The target is an NAD-dependent epimerase/dehydratase family protein from Actinomycetes.

Target sequence: MMDVLVIGGSRYFGKHVIEQLLAAGVRVTVVNRGSAAAPAGTTHLVADRDDEAALRAALGSRTFDAVLDQVCYTPRQADIAARVFDGRTGR

Starting nanobody, numbered sequentially along the chain: DVQLVESGGGLVQPGGSLRLSCAYSGSISNIVTMDWYRQAPGKERELVAGIFAFRGAPADSTNYADSVKGRFTISRDSAKNTVYLQMNSLKPEDTAVYYCNALLLSRVGGSNYWGQGTQVTVSS

The two are predicted to dock like this:
């Protein structure tokens, strides 16, 4: 079973993407700011993706096969993601 | 690492039609979605239509913003690595730069890839 971390995805097309991944047999953990509930069947973590310390704290020791970052728009956000996900993805 | 190239934009009268194309290449096996966004002057970029194209799924699935539902159709030709946006019954408020977006599974951040955009202008 593939294990994927999704960043964002609580609204509109993003929620649908998560539901389709679940239907395809993917195990999904969702990180968002907590303004909306994560889809049923997911593990939901609340953190600001722009706050590196909060993101690390929410993730704990969890690891994943891959990341789906629906809200990475800036170089700063990409730098945070690279630092946080290093050692947490892949096998 | 995907490259996206949009084409098909232009000037059209209200009520007219255009078809946008987004050719994609590179490491395409990890694509989860292909979306069209648009950005009008002074406004934020907004999602217009999307297609779920994950390899683990039995079929593609599409979604649309309420403002374009019934007028726009997204489709994919996987043999040509191209996504289309058929835009019918165009209105002045559809005027924007349209961007193709690919969302990929990745091992490190940076799951989104963007094209350069194509201008659509709906005007008399």
């Amino acid at each position: 079973m593939m294990d994927v971390l999704v960043i964002g995805g609580s609204r509109y097309f993003g929620k649908h993407v998560i539901e389709q991944l679940l239907a395809a047999g993917v195990r999904v953990t969702v990180v968002n700011r907590g303004s909306a509930a994560a889809p049923a069947g997911t593990t939901h973590l609340v953190a600001d993706r722009d706050d590196e310390a909060a993101l690390r704290a929410a993730l704990g020791s969890r690891t994943f096969d891959a990341v789906l970052d629906q809200v990475c728009y800036t170089p700063r956000q990409a730098d945070i993601a690279a630092r946080v996900f290093d050692g947490r993805t892949g096998r | 690492d995907v490259q996206l190239v949009e084409s098909g934009g232009g000037l059209v009268q209200p009520g007219g039609s255009l078809r946008l194309s987004c050719a994609y290449s590179g490491s395409i096996s990890n694509i989860v979605t292909m979306d069209w966004y648009r950005q009008a002057p002074g406004k934020e970029r907004e999602l217009v239509a999307g297609i779920f194209a994950f390899r683990g799924a039995p079929a593609d699935s599409t979604n649309y913003a309420d403002s374009v539902k019934g007028r726009f159709t997204i489709s994919r030709d996987s043999a040509k690595n191209t996504v289309y946006l058929q835009m019918n019954s165009l209105k002045p408020e559809d005027t924007a730069v349209y961007y193709c977006n690919a969302l990929l599974l990745s091992r490190v951040g940076g799951s989104n890839y963007w094209g350069q955009g194509t201008q659509v202008t709906v005007s008399s």

All structures and binding effects described here are computed predictions, not measurements.

What does F54G/R107K do to the starting nanobody?

Prediction: This variant is far inferior by the score. In CDR2, Phe54 lies against the target's Met2, Leu21, Ala24 and Val26, while CDR3's Arg107 hydrogen-bonds through its backbone to target Thr89. The variant has no reliable pose. Lysine keeps the charge and backbone, so the lost ring is the likelier cause. The starting design remains the template, the best design so far.

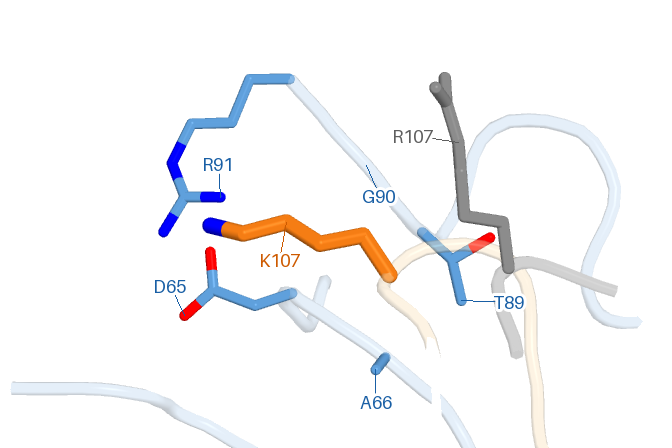
R107K, overlaid on the template's pose near target Thr89 and Gly90, with the old side chain gray, the new one orange and target residues blue. In every panel, a dashed line is a polar contact in that particular model; the text counts only contacts that most of the models share.

How does G56Y/N112I fare?

Prediction: Affinity is expected to fall sharply. CDR2's Gly56 only grazes target Ala24, and CDR3's Asn112 hydrogen-bonds to the backbone of target Asp69. No dependable binding mode emerges. Isoleucine's side chain cannot make that bond, and tyrosine may constrain the CDR2 loop; either could be responsible.

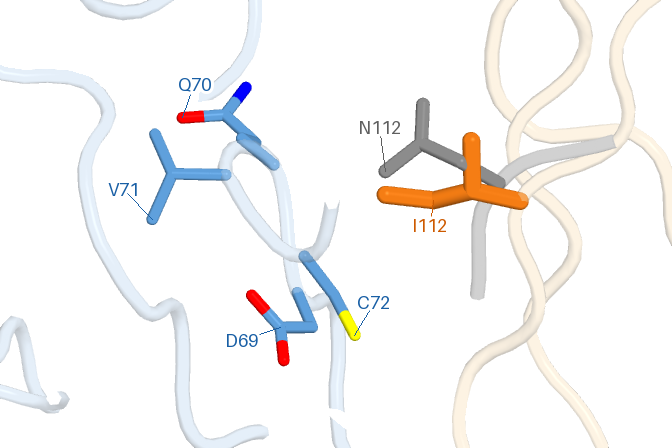
N112I, overlaid on the template's pose beside target Asp69, Gln70, Val71 and Cys72.

What about T33Q/V108N, in CDR1 and CDR3?

Prediction: The pair is expected to enhance affinity and becomes the template. Gln33 rests on target Val17, as threonine did. Val108 brushed target Ala82 and Thr89, whereas Asn108 lightly meets the helical Ala81, Ala82 and Phe85. Framework Ser61 also gains packing against target Gln20. A polar amide may suit the loosely packed position 108, but neither substitution is tested alone.

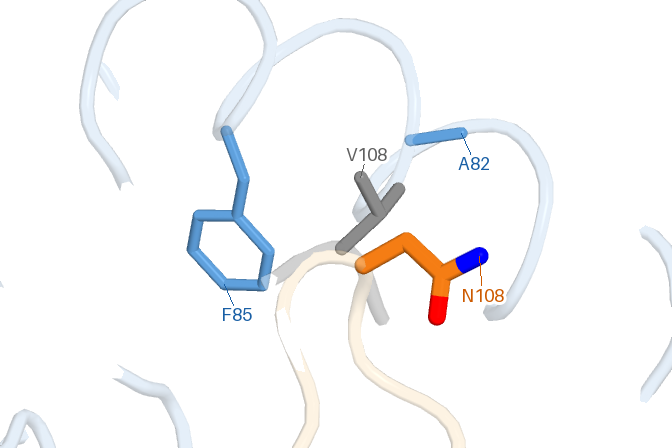
V108N beside target Ala82 and Phe85.

What happens with F52D/R107N?

Prediction: By the score, it is far inferior to the template, and its placement is uncertain. CDR2's Phe52 had covered Gln20 and Leu21 on a target helix, while Arg107 bonded to target Thr89 and leaned on Gly90. Aspartate puts a charge where a ring met a leucine, which is probably costly, though shortening residue 107 may contribute.

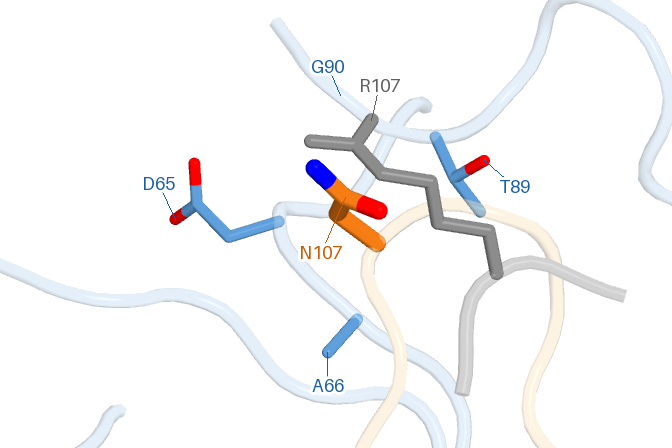
R107N near target Asp65, Ala66, Thr89 and Gly90.

How does L103M/S106F in CDR3 compare?

Prediction: It is expected to reduce affinity. Met103 keeps leucine's contacts with target Leu68 and Gln70. Phe106 retains serine's backbone-to-backbone hydrogen bond with Val67, on a target strand, and adds packing against that residue. With nothing visibly lost, the contacts do not explain the decline.

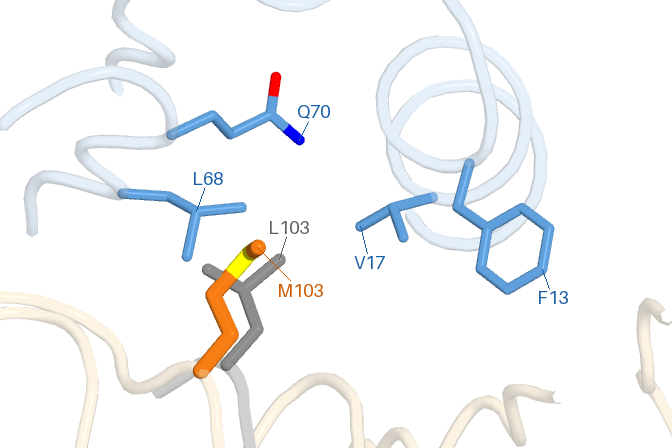
L103M among target Phe13, Val17, Leu68 and Gln70.

Where does N108E/S111N, also in CDR3, leave the design?

Prediction: The variant is inferior by the score. Glu108 skims the same target helix as Asn108. Ser111 sat against target Leu68 and Asp69 and bonded to the Asp69 backbone; Asn111 adds a bond to the Val67 backbone but gives up Leu68. The extra bond may not repay the cost of fitting a larger side chain here, or of a new charge at 108.

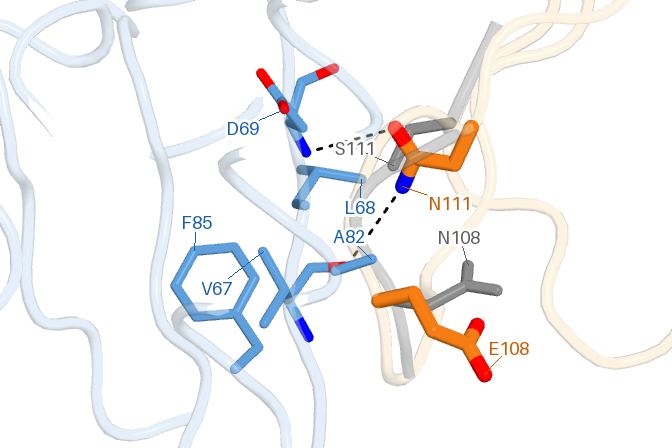
S111N and N108E with target Val67, Leu68, Asp69, Ala82 and Phe85.

What is the effect of F54M/G109L?

Prediction: A large loss of affinity is expected. Where Phe54 filled the hydrophobic patch of target Met2, Leu21, Ala24 and Val26, methionine makes only glancing contact with Leu21 and Val26. In CDR3, Leu109 presses on target Ala81, Ala82 and Phe85, replacing glycine's faint contacts with Val67, Asp69, Ala81 and Phe85. A flexible chain seems a poor replacement for the broad ring, although leucine could also strain CDR3.

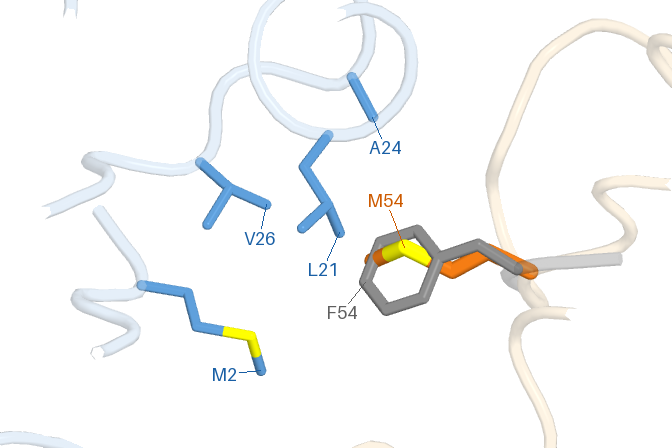
F54M facing target Met2, Leu21, Ala24 and Val26.

And F52T/G109Y?

Prediction: This pair is far inferior by the score, with no trustworthy pose. Threonine is probably too small to cover target Gln20 and Leu21 as Phe52 does. Tyrosine, meanwhile, must fit where Gly109 sits between a target strand and helix. Both larger residues tried at 109 accompany the loss of a CDR2 ring, so their own cost is unclear.

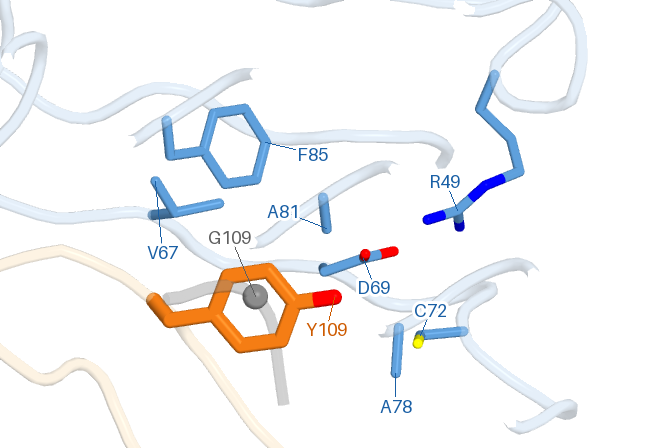
G109Y, overlaid on the template's pose among target Val67, Asp69, Ala81 and Phe85.

What comes of L103D/S106Y?

Prediction: Reduced affinity is the expected result. Asp103 loses target Gln70 and scarcely reaches Leu68, while Tyr106 simply keeps the backbone bond to Val67. Elsewhere, Phe52 gains target Val17 and Phe54 loses Met2. Aspartate may be too short for this site, and an aromatic residue at 106 again brings no evident benefit.

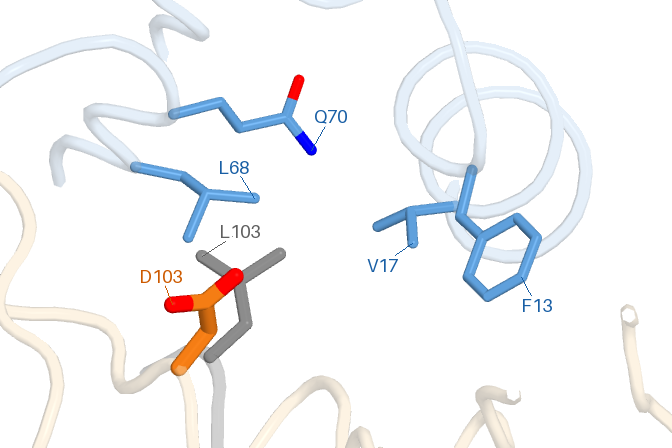
L103D near target Phe13, Val17, Leu68 and Gln70.

How does the nanobody respond to F52P/R107K?

Prediction: Its affinity is expected to drop steeply. The model cannot settle on a pose, so Phe52's packing on target Gln20 and Leu21 and Arg107's contacts with Thr89 and Gly90 have no clear counterparts. Proline removes the ring and restricts the backbone. Every substitution at 107 has come with the loss of a phenylalanine, leaving open whether arginine itself matters.

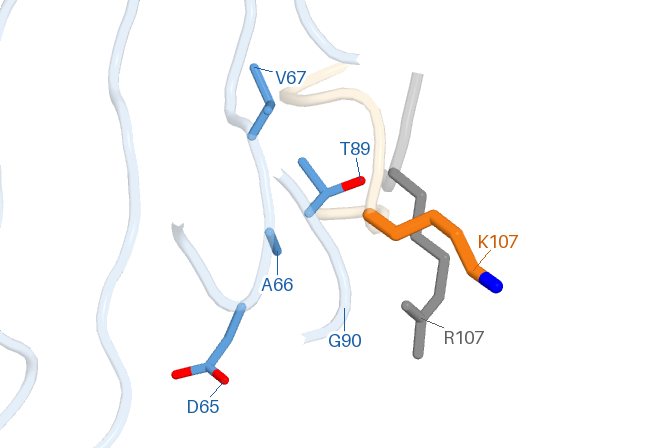
R107K, overlaid on the template's pose near target Ala66, Val67, Thr89 and Gly90.

What does P58S/S111G change?

Prediction: The variant is superior by the score and is carried forward as the template. CDR2's residue 58 has no lasting target contact in either form, and Gly111 gives up serine's contacts with target Leu68 and Asp69. However, Gly110 now hydrogen-bonds to Asp69 through its backbone, Asn108 settles against target Ala82, and Phe52 reaches Val17. Glycine may let CDR3 seat itself more comfortably, which would also fit the poorer result with Asn111.

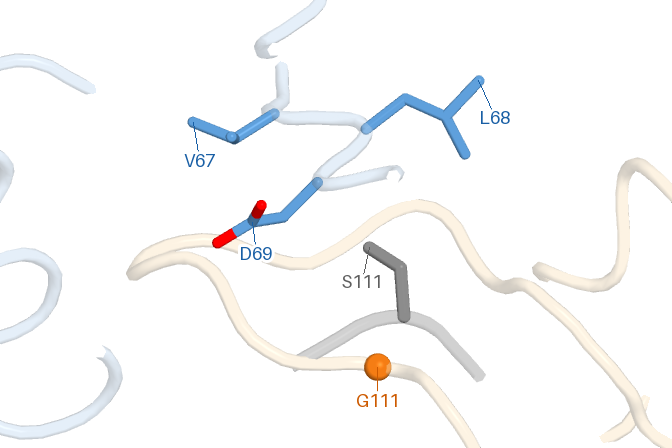
S111G beside target Val67, Leu68 and Asp69.

How does CDR3 take L104F/G110F?

Prediction: The score rates it far inferior. Residue 104 only brushes target Val67 and Leu68, whether leucine or phenylalanine. Phe110 loses glycine's backbone bond to target Asp69 and makes just marginal contact with Cys72 and Ala78. The loop plausibly needs glycine's small size or flexibility to make that bond.

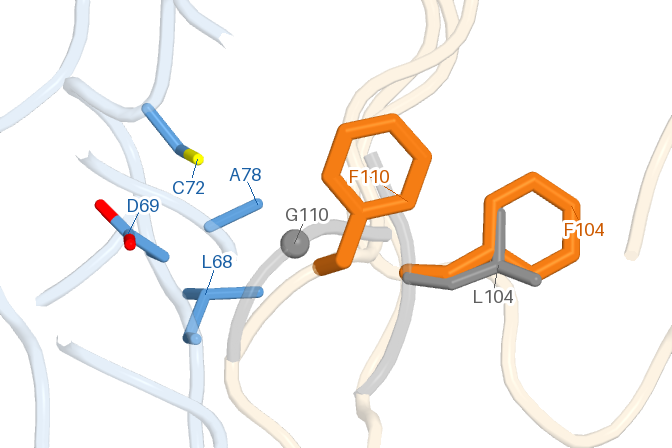
G110F and L104F with target Leu68, Asp69, Cys72 and Ala78.

What follows from V32I/S106I?

Prediction: These substitutions are expected to reduce affinity greatly, and no convincing pose is found. In the template, CDR1's Val32 lies on target Leu68 and Ser106 pairs with the Val67 backbone. Isoleucine could overfill the first site or crowd the second. All three bulky replacements for Ser106 appear in inferior variants, though always with another substitution.

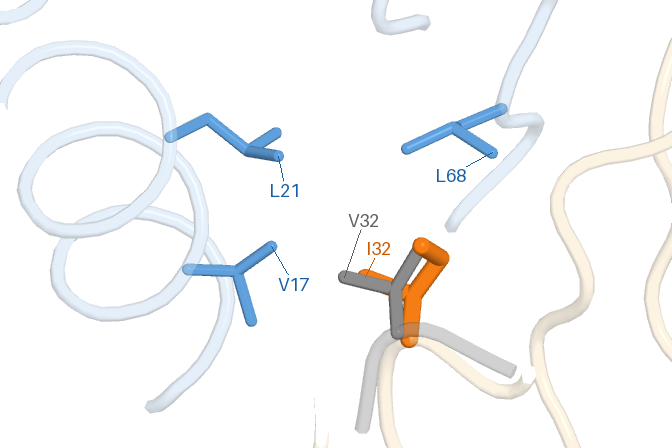
V32I near target Val17, Leu21 and Leu68.

What about the CDR3 neighbors, with L104E/L105M?

Prediction: This variant is inferior to the template by the score. Glu104 stays at the fringe of target Val67 and Leu68. Leu105 nestled among target Met2, Val4, Ala66 and Leu68, and methionine keeps the first three while trading Leu68 for Leu21. Branched leucine may fit this hydrophobic surface better, or the charge at 104 may be unwelcome.

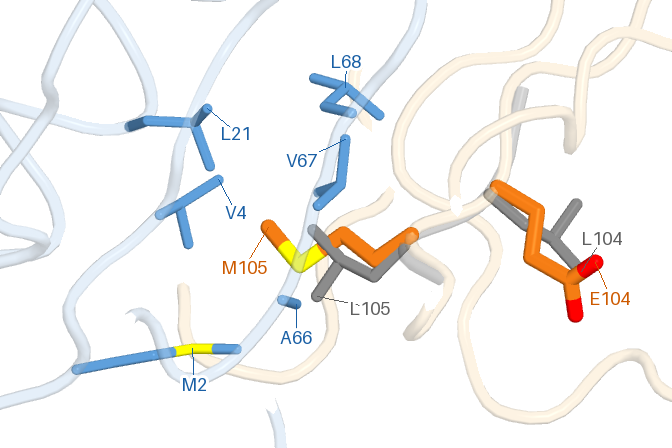
L105M and L104E with target Met2, Val4, Leu21, Ala66, Val67 and Leu68.

How does Q33T/L103K perform?

Prediction: Enhanced affinity is expected, making this the new template. The restored Thr33 still rests on target Val17. Lys103 keeps leucine's contact with target Gln70 but leaves Leu68, as does Leu105, while Asn112 regains its bond to the Asp69 backbone. Lysine's long chain and charged tip may suit the polar surroundings of Gln70 better than methionine or aspartate, although no salt bridge appears and the two substitutions are not separated.

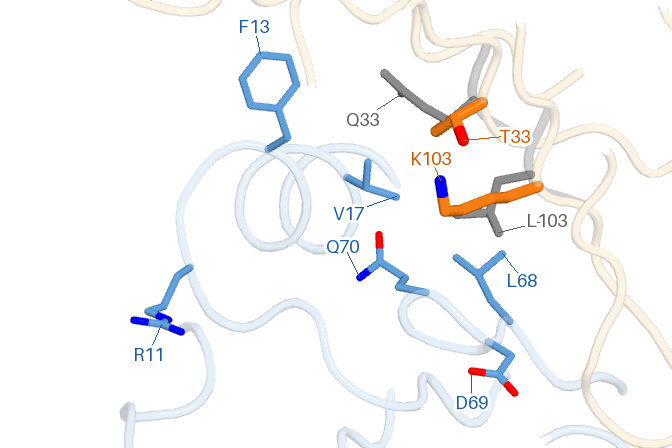
L103K and Q33T with target Phe13, Val17, Leu68, Asp69 and Gln70.

What does A53I/S58P do in CDR2?

Prediction: The score is essentially unchanged, and the template stays. Neither position holds a lasting target contact before or after. Since proline returns at no apparent cost, the earlier gain from P58S/S111G probably owes more to Gly111, unless Ile53 masks a loss.

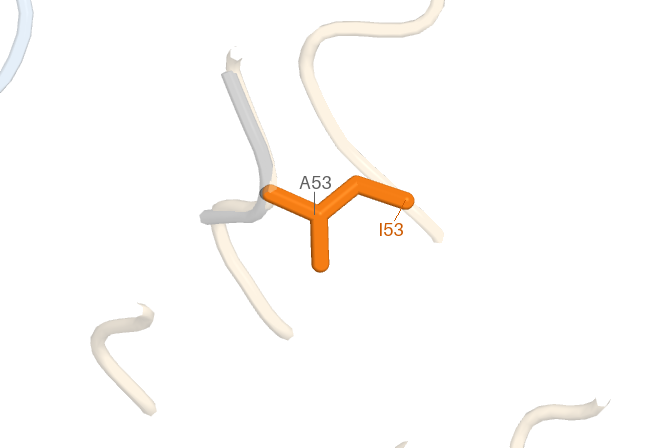
A53I, with no target residue close enough to be drawn.

The best design overall carries P58S/L103K/V108N/S111G. It is far superior to the starting nanobody by the score, and its interface is predicted with confidence.

Final sequence: DVQLVESGGGLVQPGGSLRLSCAYSGSISNIVTMDWYRQAPGKERELVAGIFAFRGASADSTNYADSVKGRFTISRDSAKNTVYLQMNSLKPEDTAVYYCNAKLLSRNGGGNYWGQGTQVTVSS

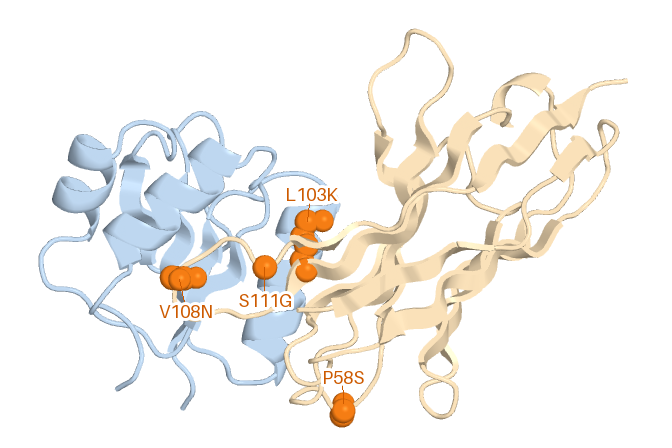
The final complex, with the target pale blue, the nanobody pale orange and side chains that differ from the start as orange spheres.

The predictions favor a binder that covers this target's hydrophobic surface and hydrogen-bonds to its backbone. In CDR2, that means rings: Phe52 on target Val17, Gln20 and Leu21, and Phe54 on Leu21, Ala24 and Val26. Compact side chains fill in around them, with Val32 on target Leu68, Thr33 (or glutamine) on Val17, and Leu105 on Met2, Val4 and Ala66. From the framework, Leu47 and Asn63 meet target Phe13, and Ser61 bonds to His16.

In CDR3, the predictions favor small or polar residues at the hydrogen-bonding positions: Ser106 to target Val67, Arg107 to Thr89, Asn108 to Ala82 and Asn112 to Asp69. They also favor a long lysine at 103 beside target Gln70, and glycines from 109 to 111. They argue against removing either CDR2 ring, adding bulk at 106 or in the glycine stretch, and placing acidic residues at 103, 104 or 108, with the caution that each of these was tried only alongside a second substitution.